# Nanobody design against a Streptomyces anti-sigma factor

Target, an anti-sigma factor from an unclassified Streptomyces (possibly one domain of it): MDVLGGLTAAPPKTVIHVEDVEPHEVAPGILRRKLPVTAYARGWLIGFAAGTEWPETDEHPTEERYFVISGEVIDGGERHGPESHVVFAPGSEHRPRTETGARMPGISMLSA

Starting nanobody, numbered sequentially along the chain: QVQLVESGGGVVQAGGSLRLSCAASGSLDGSIVLAWYRQAPGNVRRLVAAILTEDGDINYEDSVRGRFTISRDNAENTVSLQMNSLKPEDTAIYYCNVAEFDDRKTSVKLSWGQGTQVTVSS

Predicted starting complex, target first:
């Protein structure tokens, strides 16, 4: 941390271990961890229990991406298993669900 | 959604100073980023400066570092941009932006002001 003049510049690198982040329940069986925010993007990690669905249509005012690290997510009528990388353009929307459970980190852009 | 109103724009000589202010209609307690963007004619809107509200970390576009200072006043629900040593290339419409956390979504809520014109003449 640079304390000269009392101002703190954004760091060039931030590392967090997801196990140190308290999960927040979005809906029964769906947990979200808030990952670091920068001026450009917000990170998150979603864990779905088996047989769950996102509580309502999620609208994307900006680009959003997620990566499936385990399980399978059903999104837009398609199944995305591990190592799927999914990109949503601004103005898109979706309501993902899972039969198996799924764990997926993602990123939401803050602007164009 | 928070409504944002910018003020303080105008015409100024190169080397001069302006202070932009952005008044929010409600509390900024839910914000994760408070920012100023600018859009020069024929260009895309670009980030100028941002406050990351969790830690108070500040990010500046390289071309304004050392000349511009972003600040916030929690009691007044305002975000300000002090602009010193202005150059003709700083001419743009400046927009206030607030990004907010939504507990029920992975997406962000974005609020934009209407913009305020800054024109720097030689």
């Amino acid at each position: 941390m640079d304390v000269l003049g009392g101002l703190t510049a954004a760091p060039p690198k931030t590392v967090i271990h997801v196990e140190d982040v308290e999960p927040h329940e979005v809906a029964p069986g769906i947990l979200r961890r808030k990952l670091p925010v920068t001026a450009y993007a917000r990170g998150w990690l979603i864990g779905f229990a088996a047989g769950t669905e996102w509580p309502e249509t999620d609208e994307h005012p900006t680009e959003e991406r997620y990566f499936v690290i385990s399980g399978e997510v059903i999104d837009g009528g398609e199944r995305h298993g591990p190592e799927s990388h999914v990109v949503f353009a601004p103005g898109s929307e979706h309501r993902p669900r899972t039969e198996t459970g799924a764990r997926m980190p993602g990123i939401s852009m803050l602007s164009a | 959604q928070v409504q944002l109103v910018e003020s303080g724009g105008g015409v100024v000589q190169a080397g001069g100073s302006l202070r932009l202010s952005c008044a929010a209609s409600g509390s900024l307690d839910g914000s994760i980023v408070l920012a100023w963007y600018r859009q020069a004619p024929g260009n895309v809107r670009r980030l100028v400066a941002a406050i990351l509200t969790e830690d108070g970390d500040i990010n500046y576009e390289d071309s304004v570092r050392g000349r511009f200072t972003i600040s916030r006043d929690n009691a007044e629900n305002t975000v300000s941009l002090q602009m010193n040593s202005l150059k003709p290339e700083d001419t743009a419409i400046y927009y206030c932006n607030v990004a907010e956390f939504d507990d029920r979504k992975t997406s962000v809520k974005l609020s934009w002001g209407q913009g305020t014109q800054v024109t720097v003449s030689s």

All structures and binding outcomes here are computed predictions, and none comes from an experiment.

Mutant 1. F101P, in CDR3, scores level with the parent sequence, which is kept. F101 lies against target R32, K34 and R42, whereas proline only grazes R42, and binder S107 loses hydrogen bonds to target D58 and the E59 backbone. The aromatic ring apparently contributes little.

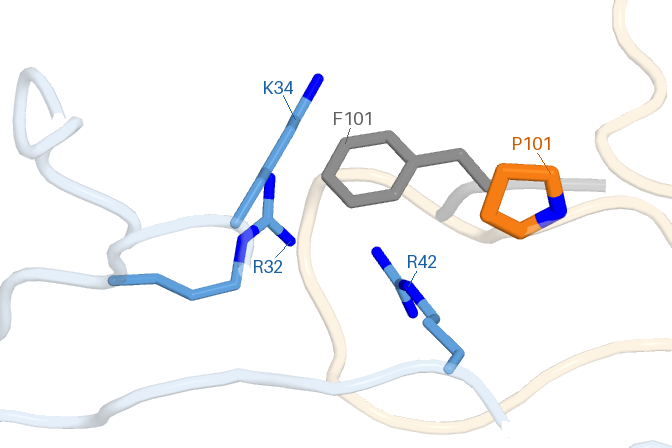
F101P beside target R32, K34 and R42, with the old side chain gray, the new one orange and target residues blue. The close-ups each come from a single predicted structure, whose polar contacts are dashed; some don't hold up in repeat predictions, and the text doesn't count them.

Mutant 2. G56S, in CDR2, also leaves the score about where it was and is not adopted. Glycine just brushes target T8, and serine makes no lasting contact, so its hydroxyl seems to find no partner.

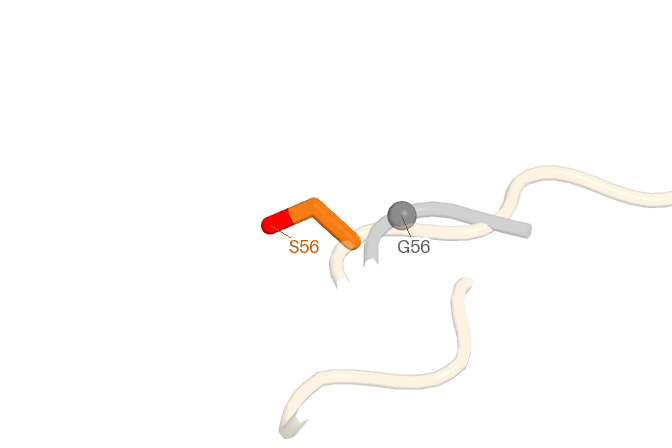
G56S, with no target residue near enough to be drawn.

Mutant 3. V108F, in CDR3, scores far below the parent sequence and is dropped. Valine sits against target R42 and L110. With phenylalanine there is no reliable binding pose to inspect, but the ring may be too large for the space.

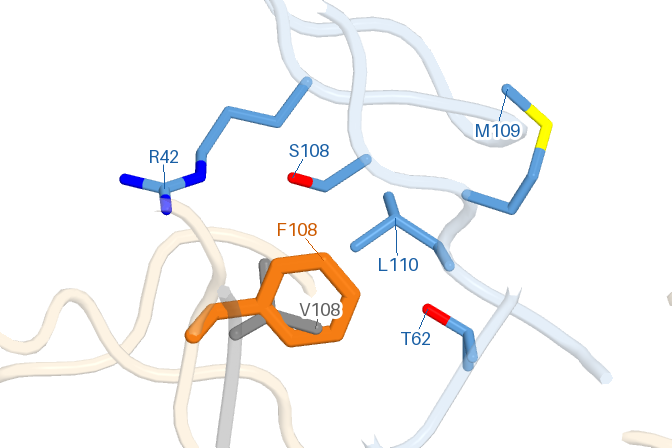
V108F with target R42, T62, S108, M109 and L110.

Mutant 4. D57Y, in CDR2, scores above the parent sequence and replaces it. Aspartate touches only target A10, while tyrosine covers T8, A10 and P11. A ring probably suits this uncharged loop better than a carboxylate does, even though binder N59 loses its hydrogen bond to target Y40.

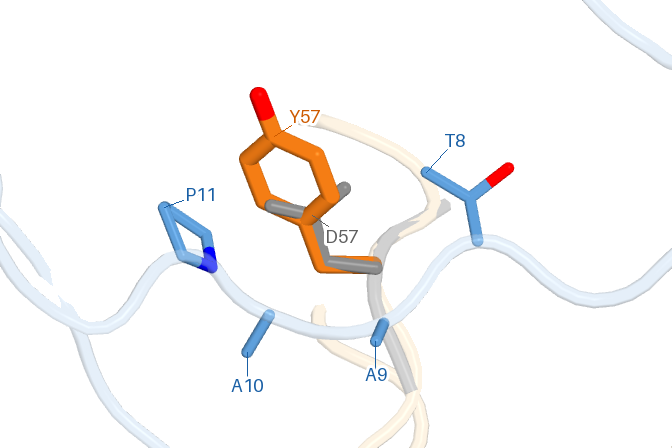
D57Y with target T8, A9, A10 and P11.

Mutant 5. L52W+N59R, both in CDR2, scores far below the parent sequence and is discarded. L52 rests on target T38 and A39, and N59 on A39. The mutant has no dependable pose. Larger side chains may crowd this patch, though neither mutation can be blamed individually.

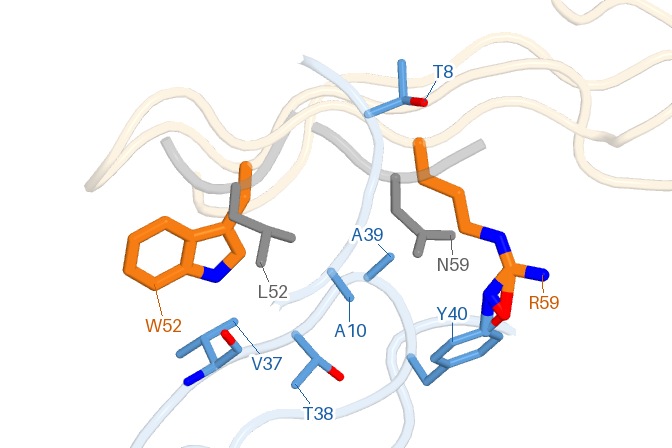
L52W+N59R with target T8, A10 and V37 through Y40.

Mutant 6. With D103E in CDR3, the score is essentially unchanged and the parent sequence stays. Glutamate keeps the backbone hydrogen bond to target R32 but lacks aspartate's salt bridge to it, suggesting that this charge pair is dispensable.

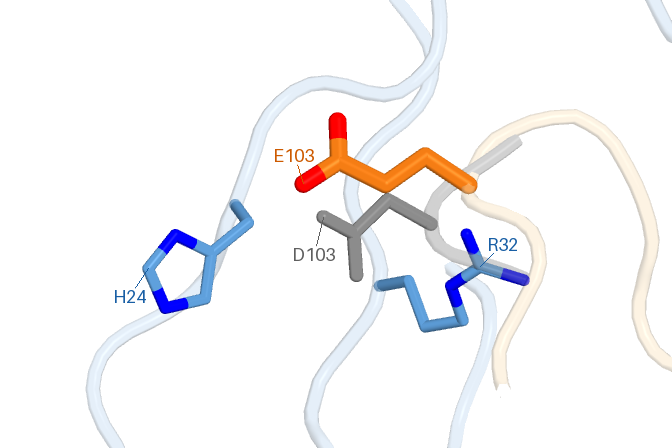
D103E with target H24 and R32.

Mutant 7. L110F, in CDR3, scores below the parent sequence and is set aside. Leucine lightly touches target T62 and L110, and phenylalanine presses against both and P61. Binder I51 and G56 gain contacts with target L7 and T8, but binder I32 leaves target R42, binder V33 leaves target L110, and binder D102 loses its backbone hydrogen bond to target R32. The ring may win its contacts by displacing the rest of the nanobody.

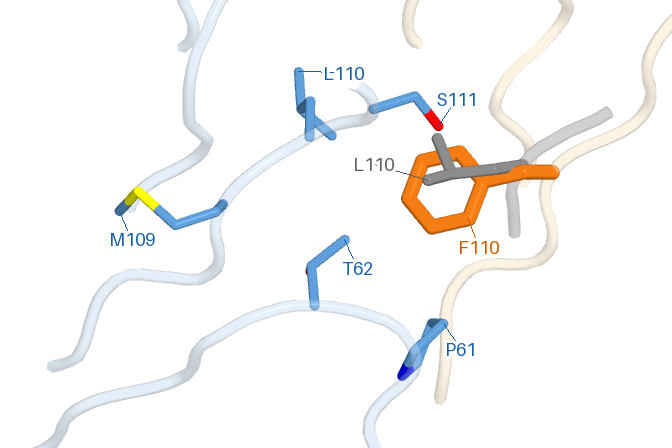
Binder L110F with target P61, T62, M109, L110 and S111.

Mutant 8. I58F, in CDR2, scores above the parent sequence and is carried forward alongside D57Y. Both residues pair their backbone with that of target T8 and A10, but phenylalanine adds side-chain packing on D2, L4, L7, T8 and A9. Binder I51 and Y60 now reach target L7 and L4, and binder G56 pairs with the T8 backbone, although Y57 comes off T8. The ring likely gives the target's largely nonpolar N-terminal stretch a surface to settle on.

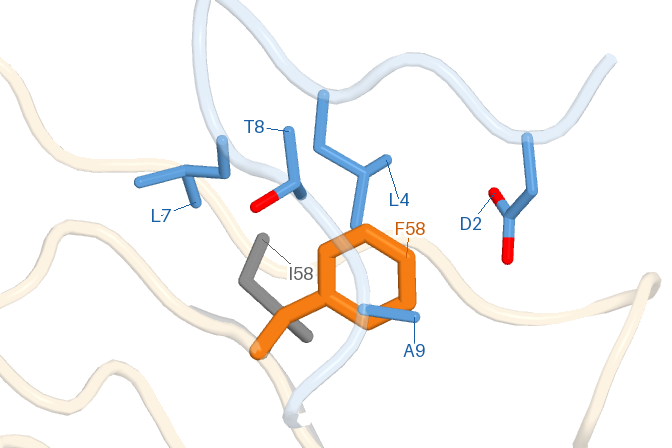
I58F with target D2, L4, L7, T8 and A9.

Mutant 9. L52G, in CDR2, scores below the parent sequence, so leucine stays. Glycine gives up the packing on target T38 and A39. Binder Y57 leaves target P11 to hydrogen-bond with the T38 and A39 backbone, while binder N59 and Y60 lose target A39 and L4. Tyrosine seems to compensate poorly for the missing leucine.

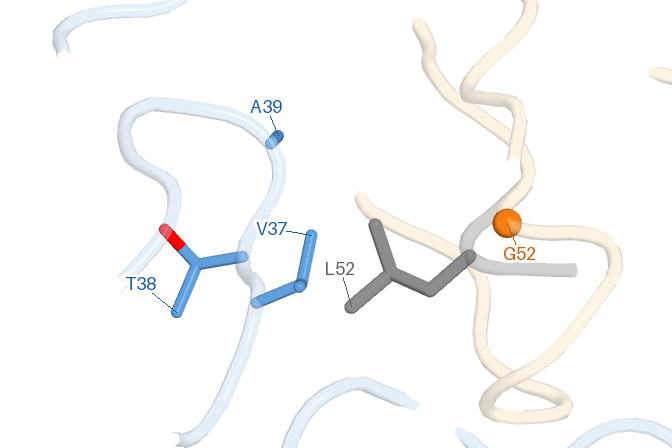
L52G with target V37, T38 and A39.

Mutant 10. T106L+L110F, both in CDR3, scores below the parent sequence and is not kept. T106 hydrogen-bonds to target D58 and E64, bonds through its backbone to R42 and S108, and nestles against W44, I46 and W54. Leucine has no hydroxyl to offer the acids and touches only V26 and W54. Binder F110 again reaches target P61 and T62, while binder V33 and F58 lose target L110 and D2. L110F alone already lowered the score, so the cost of T106L is uncertain.

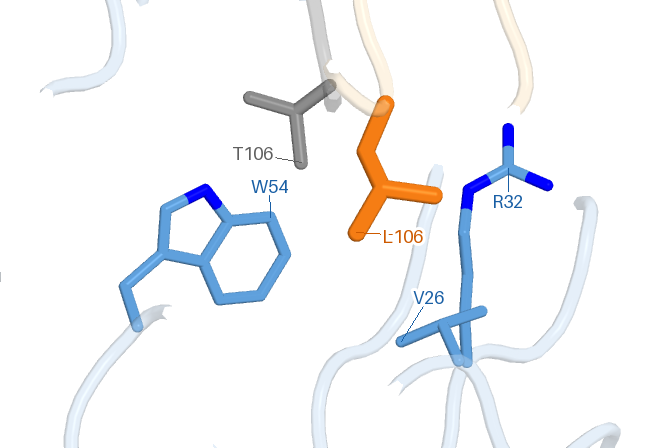
T106L with target V26, R32 and W54, the old binder laid onto the new pose.

Mutant 11. D103N scores on a par with the parent sequence, which stands. In this parent, D103 holds target R32 only through its backbone. Asparagine adds a side-chain hydrogen bond to R32, while binder Y60 slips off target L4. As with D103E, the choice among similar polar side chains appears to matter little.

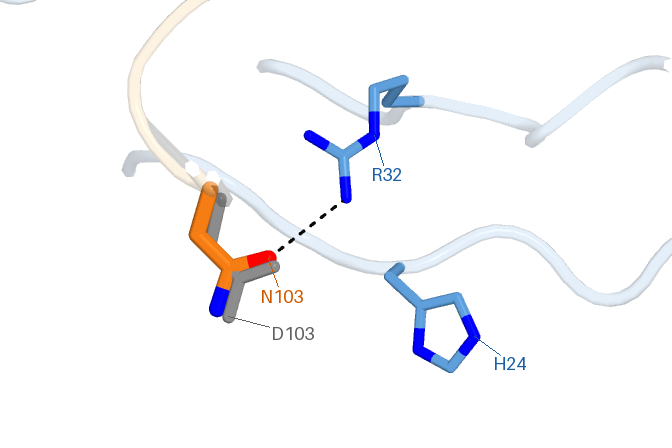
D103N with target H24 and R32.

Mutant 12. I32V+F101L, in CDR1 and CDR3, scores far above the parent sequence, and both mutations join D57Y and I58F. Shortening binder I32 removes its contact with target R42. L101 trades phenylalanine's packing on target R32 and K34 for V37, stays on R42 and adds a backbone hydrogen bond to it. Binder D103 gains a salt bridge with target K34, while binder Y60 and T69 lose target L4. The smaller pair may let CDR3 seat more closely, but their shares cannot be separated.

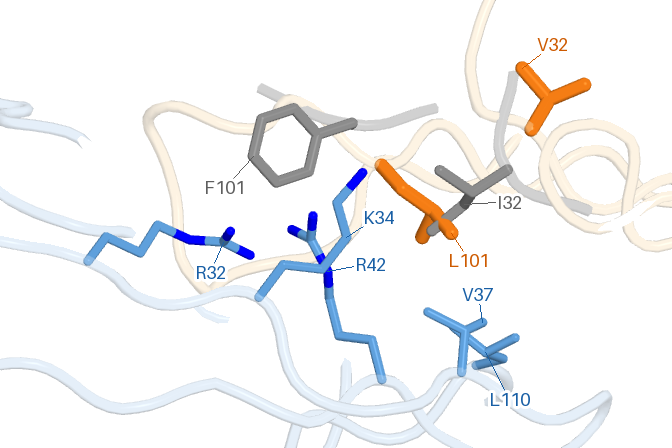
I32V+F101L with target R32, K34, V37, R42 and L110.

Mutant 13. Y57R+S107T, in CDR2 and CDR3, scores far below the new parent sequence and is rejected. Arginine still lies on target A10 and P11. Threonine keeps serine's backbone hydrogen bond to target R42 but only touches D58, without bonding to it. The added methyl may misalign the hydroxyl, or arginine may replace the ring poorly. These modest contact changes do not fully explain the drop.

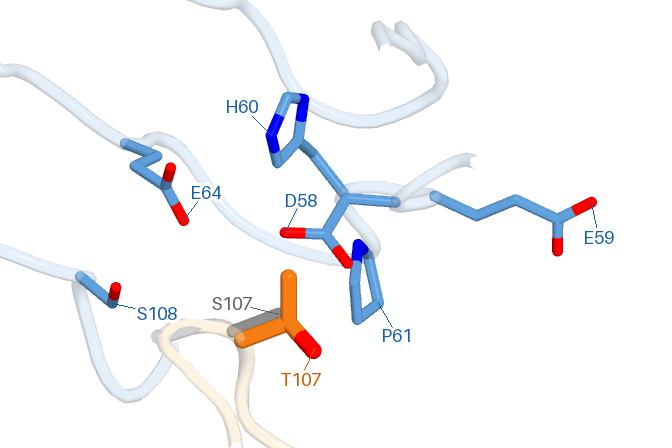
S107T with target D58, E59, H60, P61, E64 and S108.

Mutant 14. R104Y, in CDR3, scores about the same as the parent sequence and is not taken up. Arginine skims target V26 and W54, while tyrosine packs against H24 and V26. The backbone hydrogen bond of binder D103 moves from target R32 to H24, apparently an even exchange.

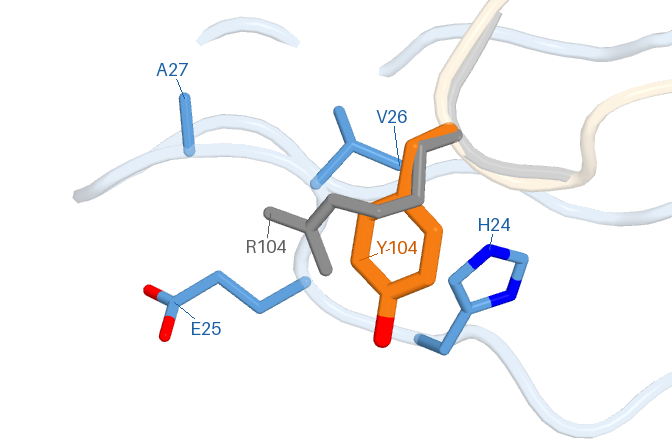
R104Y with target H24, E25, V26 and A27.

Mutant 15. L101I+R104Y scores below the parent sequence, which is retained. Y104 rests on target V26. Isoleucine keeps leucine's packing on target V37 and R42 but not its backbone hydrogen bond to R42, and binder K105 and S107 lose bonds to target R32 and D58. Because R104Y alone was neutral, L101I is the likelier cause, perhaps because branching next to the backbone shifts the loop.

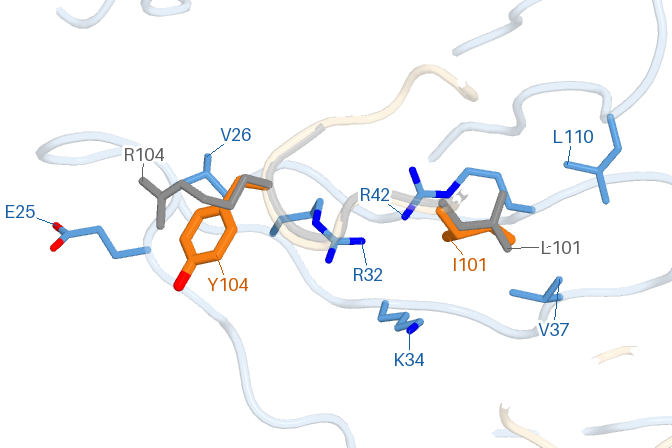
L101I+R104Y with target V26, R32, K34, V37 and R42.

Mutant 16. V33Y, in CDR1, scores far below the parent sequence and is dropped. Tyrosine keeps valine's contact with target L110, reaches A39 and hydrogen-bonds to its backbone. Binder S107 and V108 also gain contacts with target E59 and T62. However, binder L52 loses target A39 and binder V108 loses target R42, so the ring probably pushes well-placed neighbors aside.

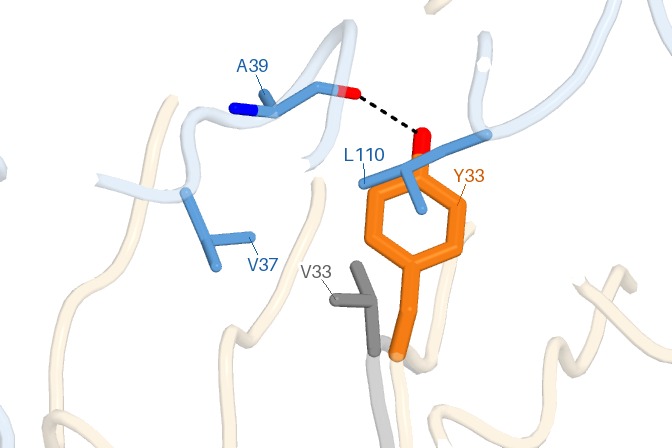
V33Y with target V37, A39 and L110.

Mutant 17. K105E, in CDR3, scores far below the parent sequence, and lysine stays. K105 forms a salt bridge with target E56 and backbone hydrogen bonds to R32 and R42, and glutamate keeps only the bond to R32. Binder R104 takes over E56, but binder L101 and D102 lose their backbone bonds to target R42, and L101 leaves target V37. Repulsion from E56 plausibly rearranges the loop.

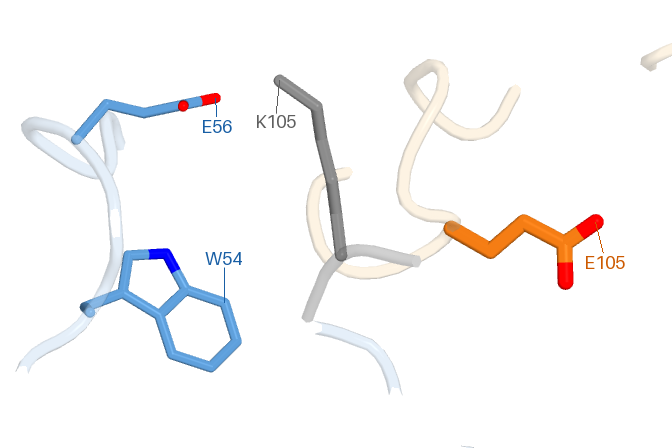
K105E with target W54 and E56.

Mutant 18. L52H+L101I scores far below the parent sequence and is discarded. L52 spans target V37, T38 and A39, whereas histidine touches only T38. I101 loses target V37 and the backbone bond to R42, and binder K105 and S107 again lose bonds to target R32 and D58. Binder V32 and V33 pick up target V37 and A39. The drop exceeds that of mutant 15, suggesting that polar histidine adds a cost of its own.

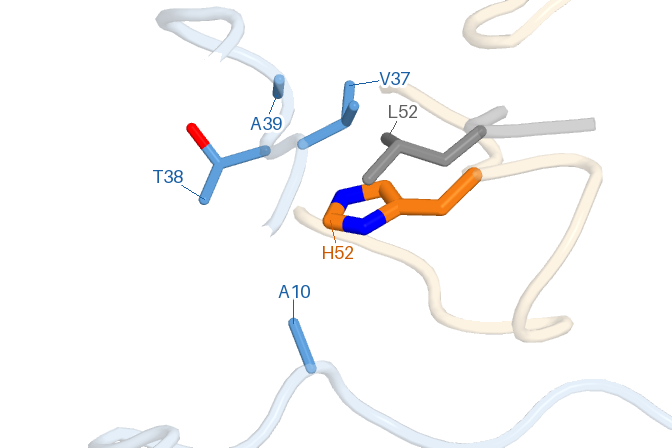
L52H with target A10, V37, T38 and A39.

The best design is mutant 12, which carries I32V, D57Y, I58F and F101L. It scores far above the starting nanobody, and its interface is predicted with confidence.

Final sequence: QVQLVESGGGVVQAGGSLRLSCAASGSLDGSVVLAWYRQAPGNVRRLVAAILTEDGYFNYEDSVRGRFTISRDNAENTVSLQMNSLKPEDTAIYYCNVAELDDRKTSVKLSWGQGTQVTVSS

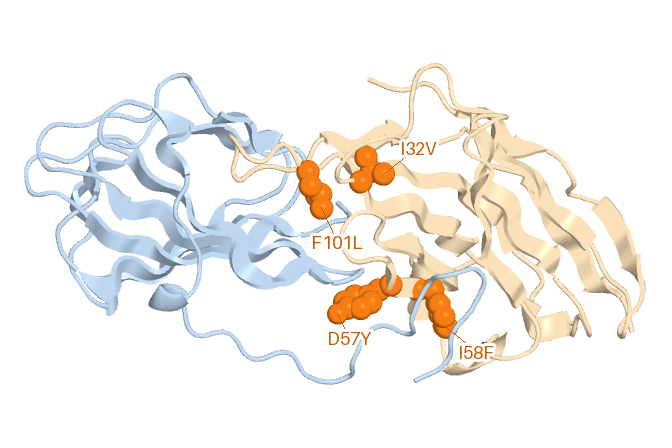
The final complex, with the target pale blue, the binder pale orange and the side chains that differ from the start as orange spheres.

On this target, the predictions favor aromatic residues at binder positions 57 and 58, covering the N-terminal stretch from target D2 to P11, with backbone pairing to T8 and A10. They favor leucine at binder 52 against target V37 to A39, and leucine at binder 101, paired with valine at 32, near target V37 and R42.

CDR3 carries the modelled polar interface, with backbone hydrogen bonds to target R32 and R42. The best design presents lysine at binder 105 to target E56, and small hydroxyl side chains at binder 106 and 107 to target D58, with T106 also reaching E64. Only the lysine was tested on its own. Binder positions 56, 103 and 104 tolerate the substitutions tried.

The predictions disfavor aromatic rings at binder 33, 108 and 110, where compact aliphatic side chains meet target L110. They also disfavor glutamate at binder 105, loss of the leucine at 52 and, probably, isoleucine at 101. Added contacts tend to help along the target's N-terminal stretch, but not when they displace the packing and hydrogen bonds around target R42.